Substitutions in a nanobody against a DUF2237 protein

The target is a bacterial DUF2237 domain-containing protein.

Target sequence: MADRNVLGGPLDPCGTEPLTGFYRDGCCSTGPQDLGRHTICGVVTAEFLAHQRSIGNDLSTPMPAYRFPGLVPGDRWCVTALNWLRAHEDGHACPVVLASTHEATLESVPLEVLRQYAVDVPDDLTDL

Starting nanobody, numbered sequentially rather than by an antibody scheme: QVQLVESGGGLVQPGGSLRLSCAASGFEFDFFPMYWVRQPPGKGLEWVSGIGASGGTTIYADSVEGRFTIIRDNDKKMVYLQMTSLKTEDTAVYYCAKGSTALPGFGPLYEGQGTQVTVSS

Co-folded model of the target and the binder:
């Protein structure tokens, strides 16, 4: 079964170094047990990481017991949709890879918001 | 910093009911899923239940589904576990746990001291 991205195409991998995803398979796949919706493939920035720490979502400290290496700016990670949306509302959201962002994100975050941060699709192509 | 304080445990007979509470502070509670996990005597942690940030989605371990209900109150920053039809197998220390982007799901991220539930005749 192929999951779909927010553009209606097949879900692309997000990243493997660090190895991301709710299932630690490199993809922003989701399922009924993914209550956090790890569906946005973000390219984290120093600004985003600092913001996430400020709201109680420390993404910089390694947690080896949970196969979490700690993130540095430039890493790709399947971030949770509501935490990303909060960063957007506060003016600190990181860029996103739309082809690697799961369609379930649209339940919480409109595509037009995600498009503002897209690194993989020019605005004129998303208007098709 | 992140603090989770569990309460409401006690000694009950089989078939009885208890309501566990978890008071949360030190983070933006409304943006994180919350979980209950438990540690039976002499065993490792096992997950019990989870609830999404808005409270609209809940999940339960097969062993408790139909008997336990997870509830959250985002205004009061509280999570509850309403337990009914308790069995001796439910005897454990119960911990509240906060979700995180870092976790692949059900592992403990942070926990308080726990609250003891003992089900015996």
């Amino acid at each position: 079964m192929a999951d779909r991205n927010v553009l209606g195409g097949p879900l692309d991998p997000c990243g493997t170094e660090p190895l991301t995803g709710f299932y630690r398979d490199g993809c922003c796949s989701t399922g009924p047990q993914d209550l956090g919706r790890h569906t946005i493939c973000g390219v984290v920035t120093a600004e985003f990481l600092a913001h996430q720490r400020s709201i109680g979502n420390d993404l910089s400290t390694p947690m080896p017991a949970y196969r979490f290496p700690g993130l540095v700016p430039g890493d790709r990670w399947c971030v949770t949709a509501l935490n990303w949306l909060r960063a957007h509302e506060d003016g600190h959201a990181c860029p996103v890879v739309l082809a690697s962002t799961h369609e379930a994100t649209l339940e919480s975050v409109p595509l037009e918001v995600l498009r503002q941060y897209a690194v993989d699709v020019p605005d004129d192509l998303t208007d098709l | 910093q992140v603090q989770l304080v569990e309460s409401g445990g006690g000694l009950v007979q089989p078939g009885g009911s208890l309501r566990l509470s978890c008071a949360a502070s030190g983070f933006e509670f409304d943006f994180f899923p919350m979980y209950w996990v438990r540690q039976p005597p002499g065993k490792g942690l096992e997950w019990v239940s989870g609830i999404g940030a808005s409270g609209g989605t809940t999940i339960y371990a097969d062993s408790v589904e139909g008997r336990f209900t997870i509830i959250r109150d985002n205004d009061k920053k509280m999570v509850y576990l309403q337990m009914t039809s308790l069995k001796t197998e439910d005897t454990a220390v119960y911990y509240c746990a906060k979700g995180s982007t870092a976790l692949p799901g059900f592992g403990p991220l942070y926990e308080g001291q726990g609250t003891q539930v003992t089900v015996s005749s």

All structures and binding effects described here are computed predictions, not measurements.

1. The first variant applies Y35N+G105A to the starting nanobody, which serves as the template. Binder Tyr35, just after the CDR1 loop, rests against target Leu35, while Gly105 in CDR3 grazes target Phe22. The variant ranks lower and is set aside. Its binding mode cannot be modelled reliably, so no contacts explain the result, and neither substitution can be singled out.

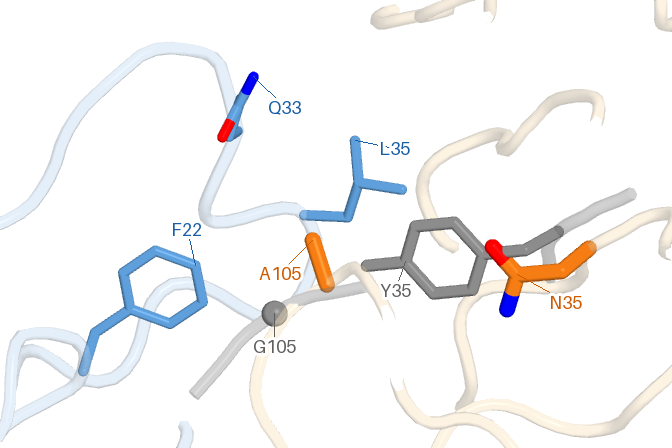
Y35N+G105A, with old side chains in gray, new ones in orange, and target Phe22, Gln33 and Leu35 in blue. Throughout, dashed lines are the polar contacts of just the one model drawn; only those that persist from model to model count as bonds in the text.

2. F31Y adds a hydroxyl to a CDR1 ring that lies against Leu82 and Arg86 on a target helix. The substitution is expected to enhance affinity greatly, and the variant becomes the template. Tyr31 keeps both contacts and hydrogen-bonds through its backbone to target Asn83, while binder Phe32 gains contact with target Gly56. Since neither new contact uses the hydroxyl, the benefit may come partly from better seating of the loop.

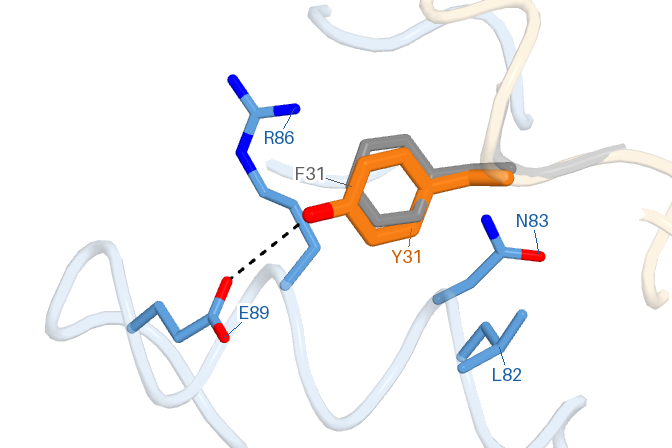
F31Y beside target Leu82, Asn83, Arg86 and Glu89.

3. D30S+Y35T replaces binder Asp30, which only brushes target Leu82, and Tyr35, which leans on target Leu35. The predicted effect is strongly negative, and the template stands. No dependable model of the complex emerges. Replacing a large ring with a short, branched threonine is a plausible cause, but a contribution from Ser30 cannot be excluded.

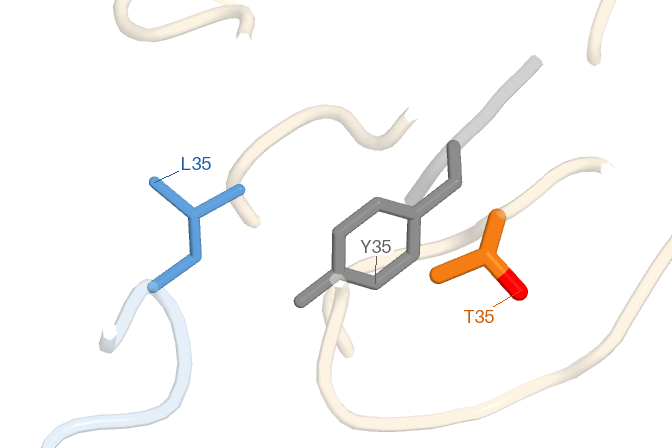
Y35T beside target Leu35.

4. P104Q changes a CDR3 proline that makes only glancing contact with target Phe22, Arg24 and Tyr66. This variant ranks much lower than the template. Gln104 does pack against target Arg24, so the contacts do not account for the loss. Proline restricts backbone rotation, and its value here may lie in holding the loop in shape.

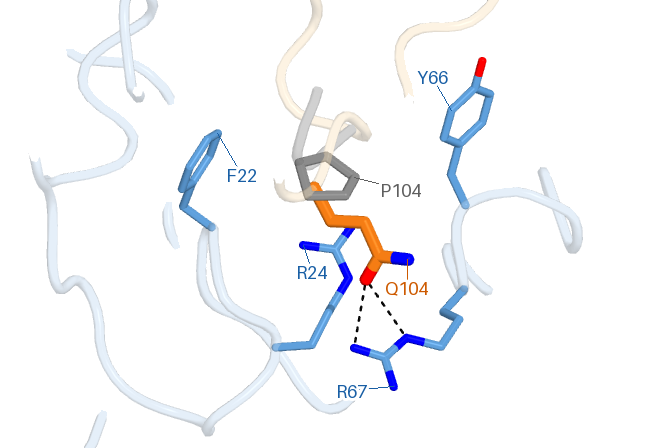
P104Q among target Phe22, Arg24, Tyr66 and Arg67.

5. Y35I exchanges the binder ring that meets target Leu35 for an aliphatic side chain. It is expected to reduce affinity sharply and is not kept. The nanobody can no longer be placed on the target with confidence. Hydrophobicity alone seems insufficient here, perhaps because isoleucine is shorter than tyrosine and branches close to the backbone.

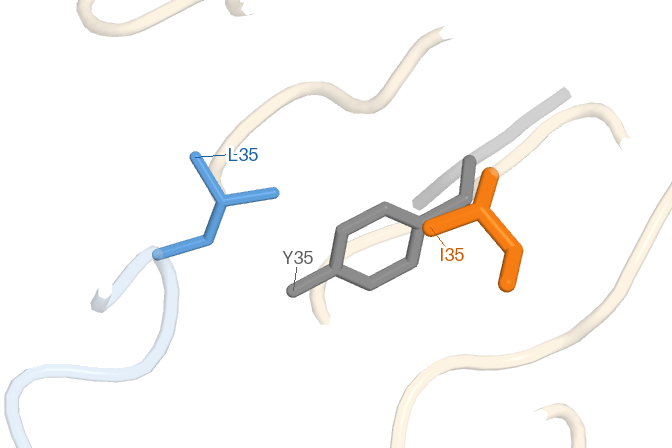
Y35I next to target Leu35.

6. E28G removes a CDR1 side chain that contacts target Ile55 and Arg86 and forms a salt bridge with the latter. The predicted effect is negative, so Glu28 stays. Glycine preserves only the backbone-to-backbone hydrogen bond with Ile55, and binder Phe32 loses contact with target Gly56. The lost charge pair and packing probably explain the decline.

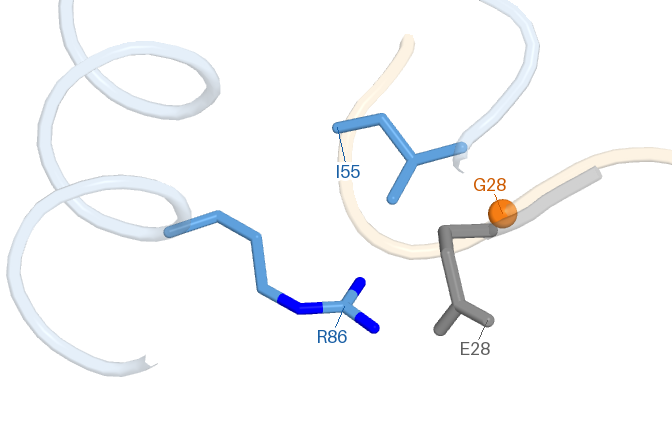
E28G with target Ile55 and Arg86.

7. L103I alters a CDR3 residue whose side chain touches target Tyr66 and whose backbone hydrogen-bonds to target His38. The variant ranks far lower, leaving the template unchanged. Ile103 still reaches Tyr66, but the bond to His38 is gone. Moving the branch point nearer the main chain likely disturbs the backbone geometry, a risk even in an exchange between isomers.

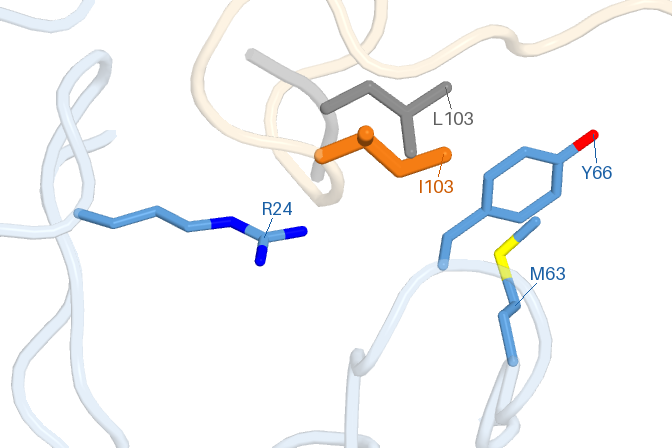
L103I near target Arg24, Met63 and Tyr66.

8. Y35D puts a small acidic residue in place of the binder tyrosine lying against target Leu35. The predicted effect is large and negative, and Tyr35 is retained. The modelled complex is too uncertain to supply contacts. On chemical grounds, aspartate would leave the ring's space unfilled and bring a charge near a nonpolar side chain.

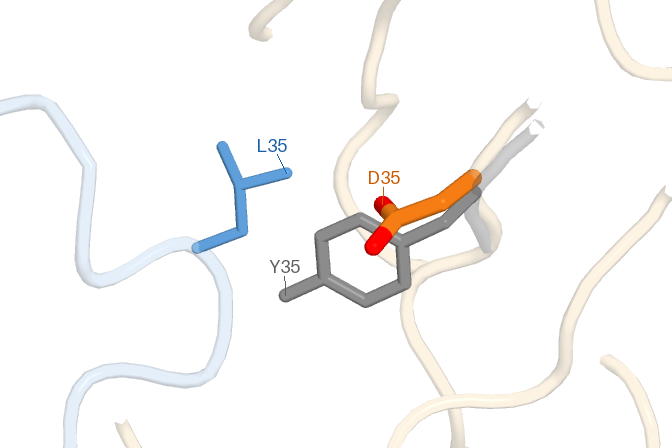
Y35D alongside target Leu35.

9. E28R reverses the charge of the binder residue that packs against target Ile55 and pairs with target Arg86. It is expected to reduce affinity substantially and is dropped. Arg28 keeps the Ile55 contacts but loses Arg86. Binder Tyr31 trades target Leu82 for Ile55, Phe32 leaves target Asn83, and Thr101 loses its bond to the backbone of target Thr80. Repulsion between the arginines may shift the interface, which would explain a greater penalty than with glycine.

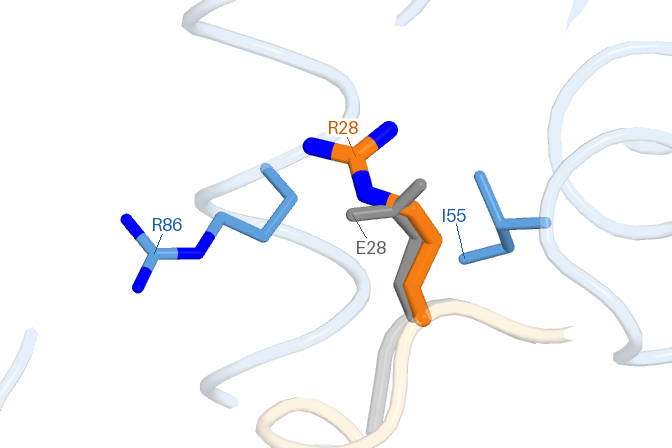
E28R with target Ile55 and Arg86.

10. P33E+P108F replaces two binder prolines: Pro33 in CDR1 sits against target Leu35 and Gly36, and Pro108 in CDR3 scarcely reaches target Tyr66 in this template. The variant ranks much higher and becomes the new template. Glu33 keeps the same packing partners, and the Phe108 backbone hydrogen-bonds to Tyr66, as Pro108 does in the starting design. Removing the prolines may let the loops settle more favorably, but the contacts change little for so large a gain, and neither substitution can be credited alone.

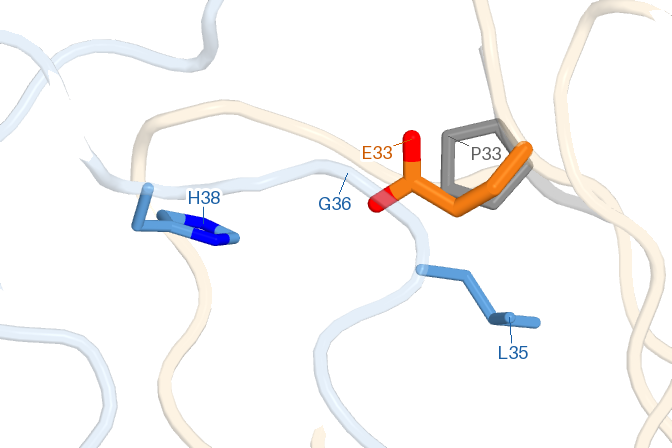
P33E near target Leu35, Gly36 and His38.

11. Y35M introduces a long, flexible side chain where binder Tyr35 contacts target Leu35. Predicted affinity is essentially unchanged, and the template keeps tyrosine. Met35 makes no persistent contact with the target, so touching Leu35 from this position appears dispensable here. Methionine may fill space within the nanobody that shorter residues cannot, or the newer template may simply be more tolerant.

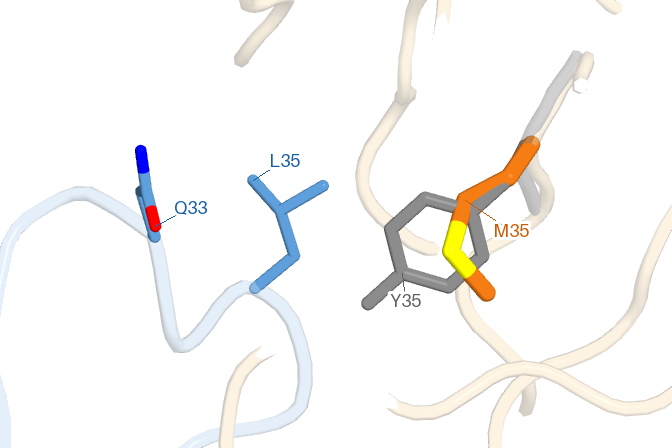
Y35M with target Gln33 and Leu35.

12. S100Y+G105W enlarges two CDR3 residues. Ser100 hydrogen-bonds to target Asn57 and, through its backbone, to His38, while Gly105 shares a main-chain hydrogen bond with target Phe22. The predicted effect is strongly negative, and neither change is kept. Tyr100 loses the Asn57 bond, although Trp105 adds packing against target Phe22 and Tyr23, and binder Phe106 and Leu109 also gain contacts. The lost bond or the strain of fitting large rings may outweigh these additions.

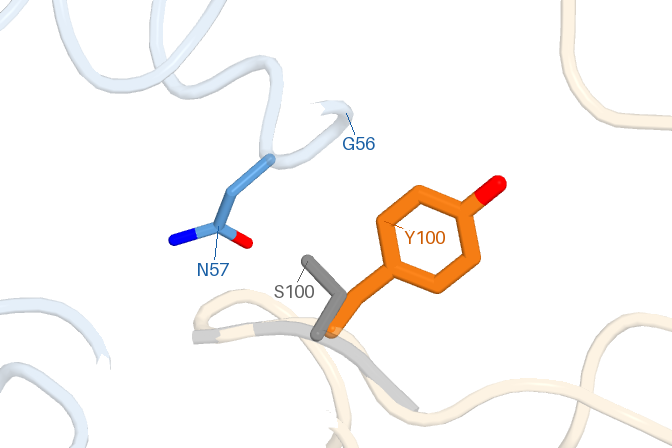
S100Y beside target Gly56 and Asn57.

13. F32Y+Y35N changes binder Phe32, nestled among target Ile55, Gly56, Asn57 and Asn83, together with Tyr35 on target Leu35. The variant ranks far below the template. Tyr32 hydrogen-bonds to Asn83 and to the target backbone from Ile55 to Asn57, but binder Glu28 loses its backbone bond to Ile55, and Asn35 hardly reaches Leu35. Short residues at position 35 accompany losses elsewhere, so Asn35 could be responsible, and the effect of Tyr32 remains unresolved.

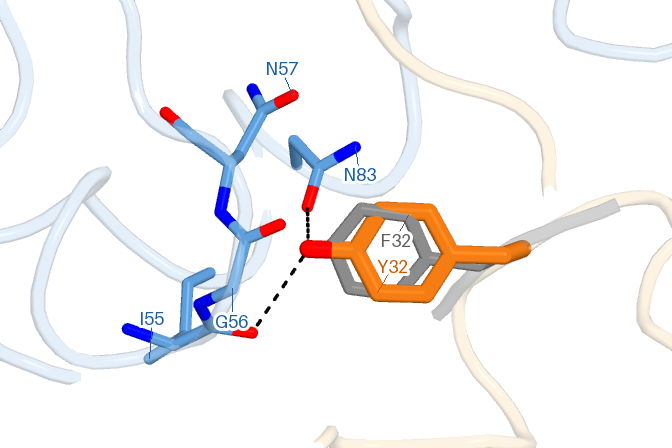
F32Y among target Ile55, Gly56, Asn57 and Asn83.

14. G50R places a long, charged side chain at the base of CDR2, where glycine lightly touches target Leu35. The substitution is expected to reduce affinity markedly, so Gly50 remains. The prediction yields no trustworthy arrangement of the two proteins. One possibility is crowding, since binder Glu33, Tyr35, Thr57 and Ile59 already surround that leucine.

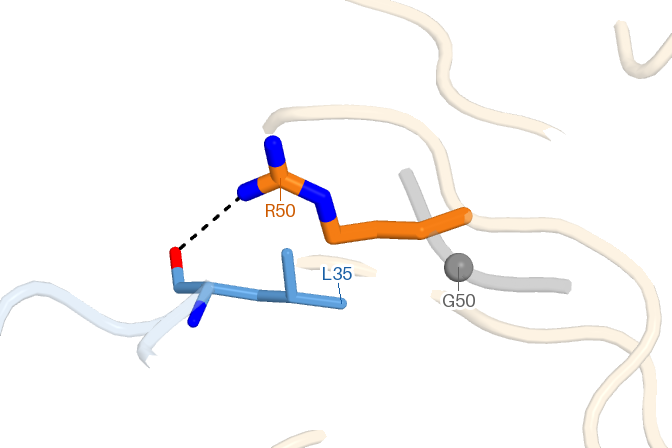
G50R next to target Leu35.

15. T101D+P104Y alters the middle of CDR3. Thr101 hydrogen-bonds with target His38, Asn57, Trp77 and Thr80 and packs against Leu59, Val79 and Thr80, while Pro104 now rests on target Arg24 and Tyr66. The variant ranks much lower and is discarded. Asp101 bonds to His38 and Asn57 but loses Trp77, Val79 and Thr80. Tyr104 turns to a target patch including Phe22 and Trp77, and CDR1 loses contacts with the target helix. Burying a charge or reshaping the loop could each be costly.

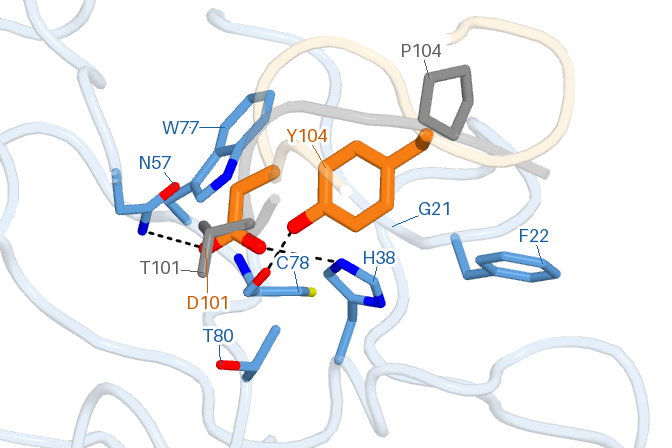
T101D+P104Y with target Phe22, His38, Asn57, Trp77, Thr80 and nearby residues.

16. E28T+Y31F replaces binder Glu28, the salt-bridge partner of target Arg86, and Tyr31, which contacts target Leu82 and Arg86 and in this template hydrogen-bonds to Glu89. The predicted effect is strongly negative, and the template holds. Thr28 retains only its contacts with target Ile55, while Phe31 lies against Ile55 and Arg86, without Leu82 or Glu89. Both changes probably contribute, given the single substitutions at these positions.

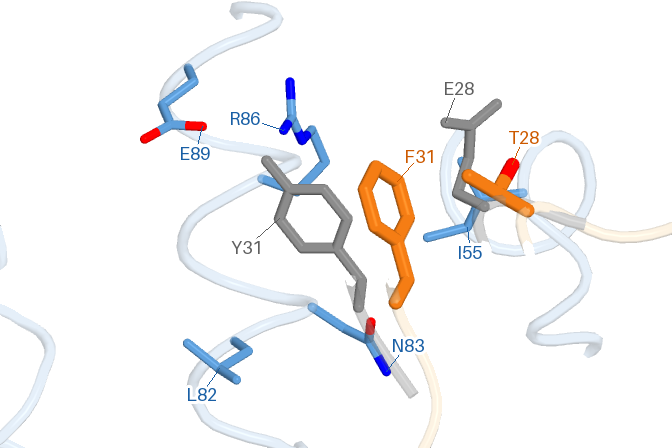
E28T+Y31F near target Ile55, Leu82, Asn83, Arg86 and Glu89.

17. G105I adds a hydrophobic side chain to the CDR3 glycine whose backbone bonds to that of target Phe22. It is expected to enhance affinity, and the variant becomes the template. Ile105 preserves the bond and packs against target Phe22 and Tyr23. The gain likely comes from covering aromatic surface that glycine leaves open. Tryptophan reaches the same residues in variant 12, which hints, without proving, that S100Y is the liability there.

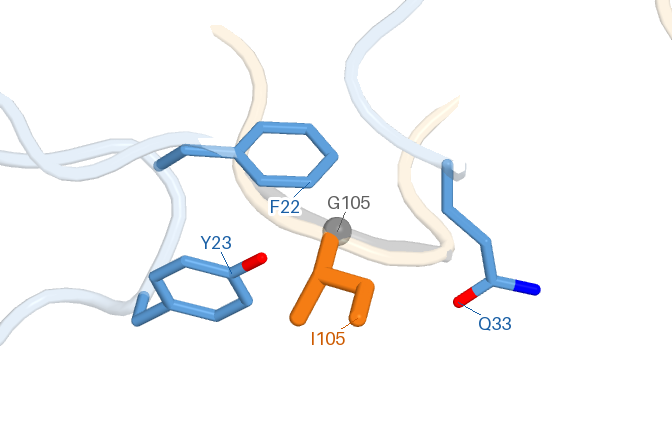
G105I beside target Phe22, Tyr23 and Gln33.

18. I105L moves the branch point of the binder side chain now lying on target Phe22 and Tyr23. The predicted effect is about neutral, and Ile105 stays. Leu105 keeps the backbone bond and both aromatic contacts, and also touches target Gln33. Unlike position 103, this site seems to accept either isomer.

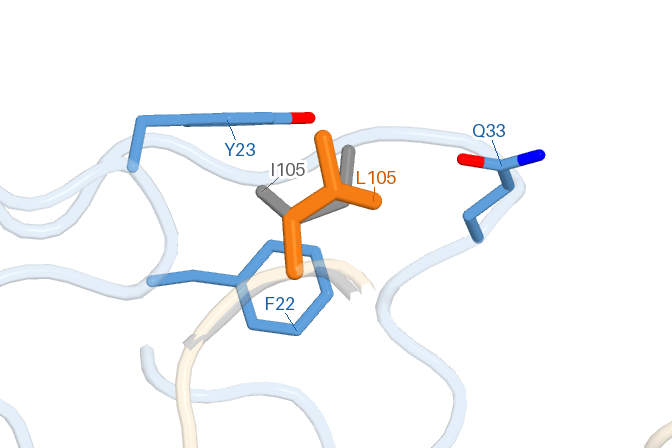
I105L beside target Phe22, Tyr23 and Gln33.

The best design overall carries F31Y+P33E+G105I+P108F. It ranks far higher than the starting nanobody, and its interface is predicted with confidence.

Final sequence: QVQLVESGGGLVQPGGSLRLSCAASGFEFDYFEMYWVRQPPGKGLEWVSGIGASGGTTIYADSVEGRFTIIRDNDKKMVYLQMTSLKTEDTAVYYCAKGSTALPIFGFLYEGQGTQVTVSS

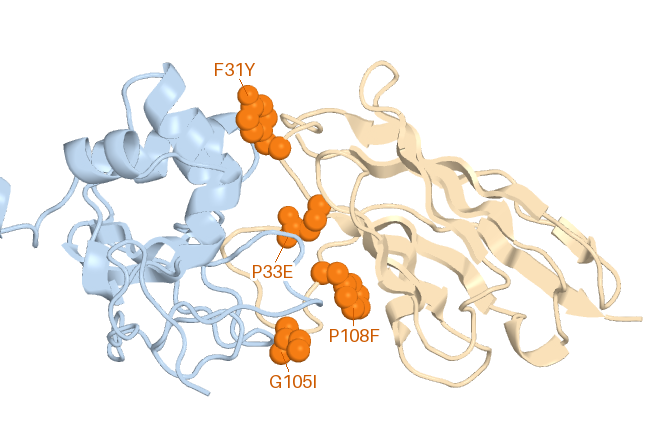
The whole final complex, with the target in pale blue, the binder in pale orange and the side chains that differ from the start as orange spheres.

For this target, the predictions favor a CDR1 that engages the helix bearing Arg86 and the neighboring Ile55 to Asn57 segment. Binder position 28 does best with glutamate opposite Arg86, and position 31 with a tyrosine that packs along the helix and can bond to target Glu89. Binder Phe32 spans the two target segments.

In CDR3, the predictions favor keeping the small hydroxyl-bearing Ser100 and Thr101 near target His38 and Asn57, along with Leu103 and Pro104, which probably maintain the loop's shape. Binder position 105 benefits from isoleucine or leucine against target Phe22 and Tyr23. Binder Glu33 and Phe108 are supported only as a pair.

Around target Leu35, the models prefer glycine at binder position 50 and tyrosine at 35, with methionine tolerated in the one template tested. They disfavor short or β-branched residues at 35, arginine at 28 or 50, and changes that add contacts at the expense of existing hydrogen bonds.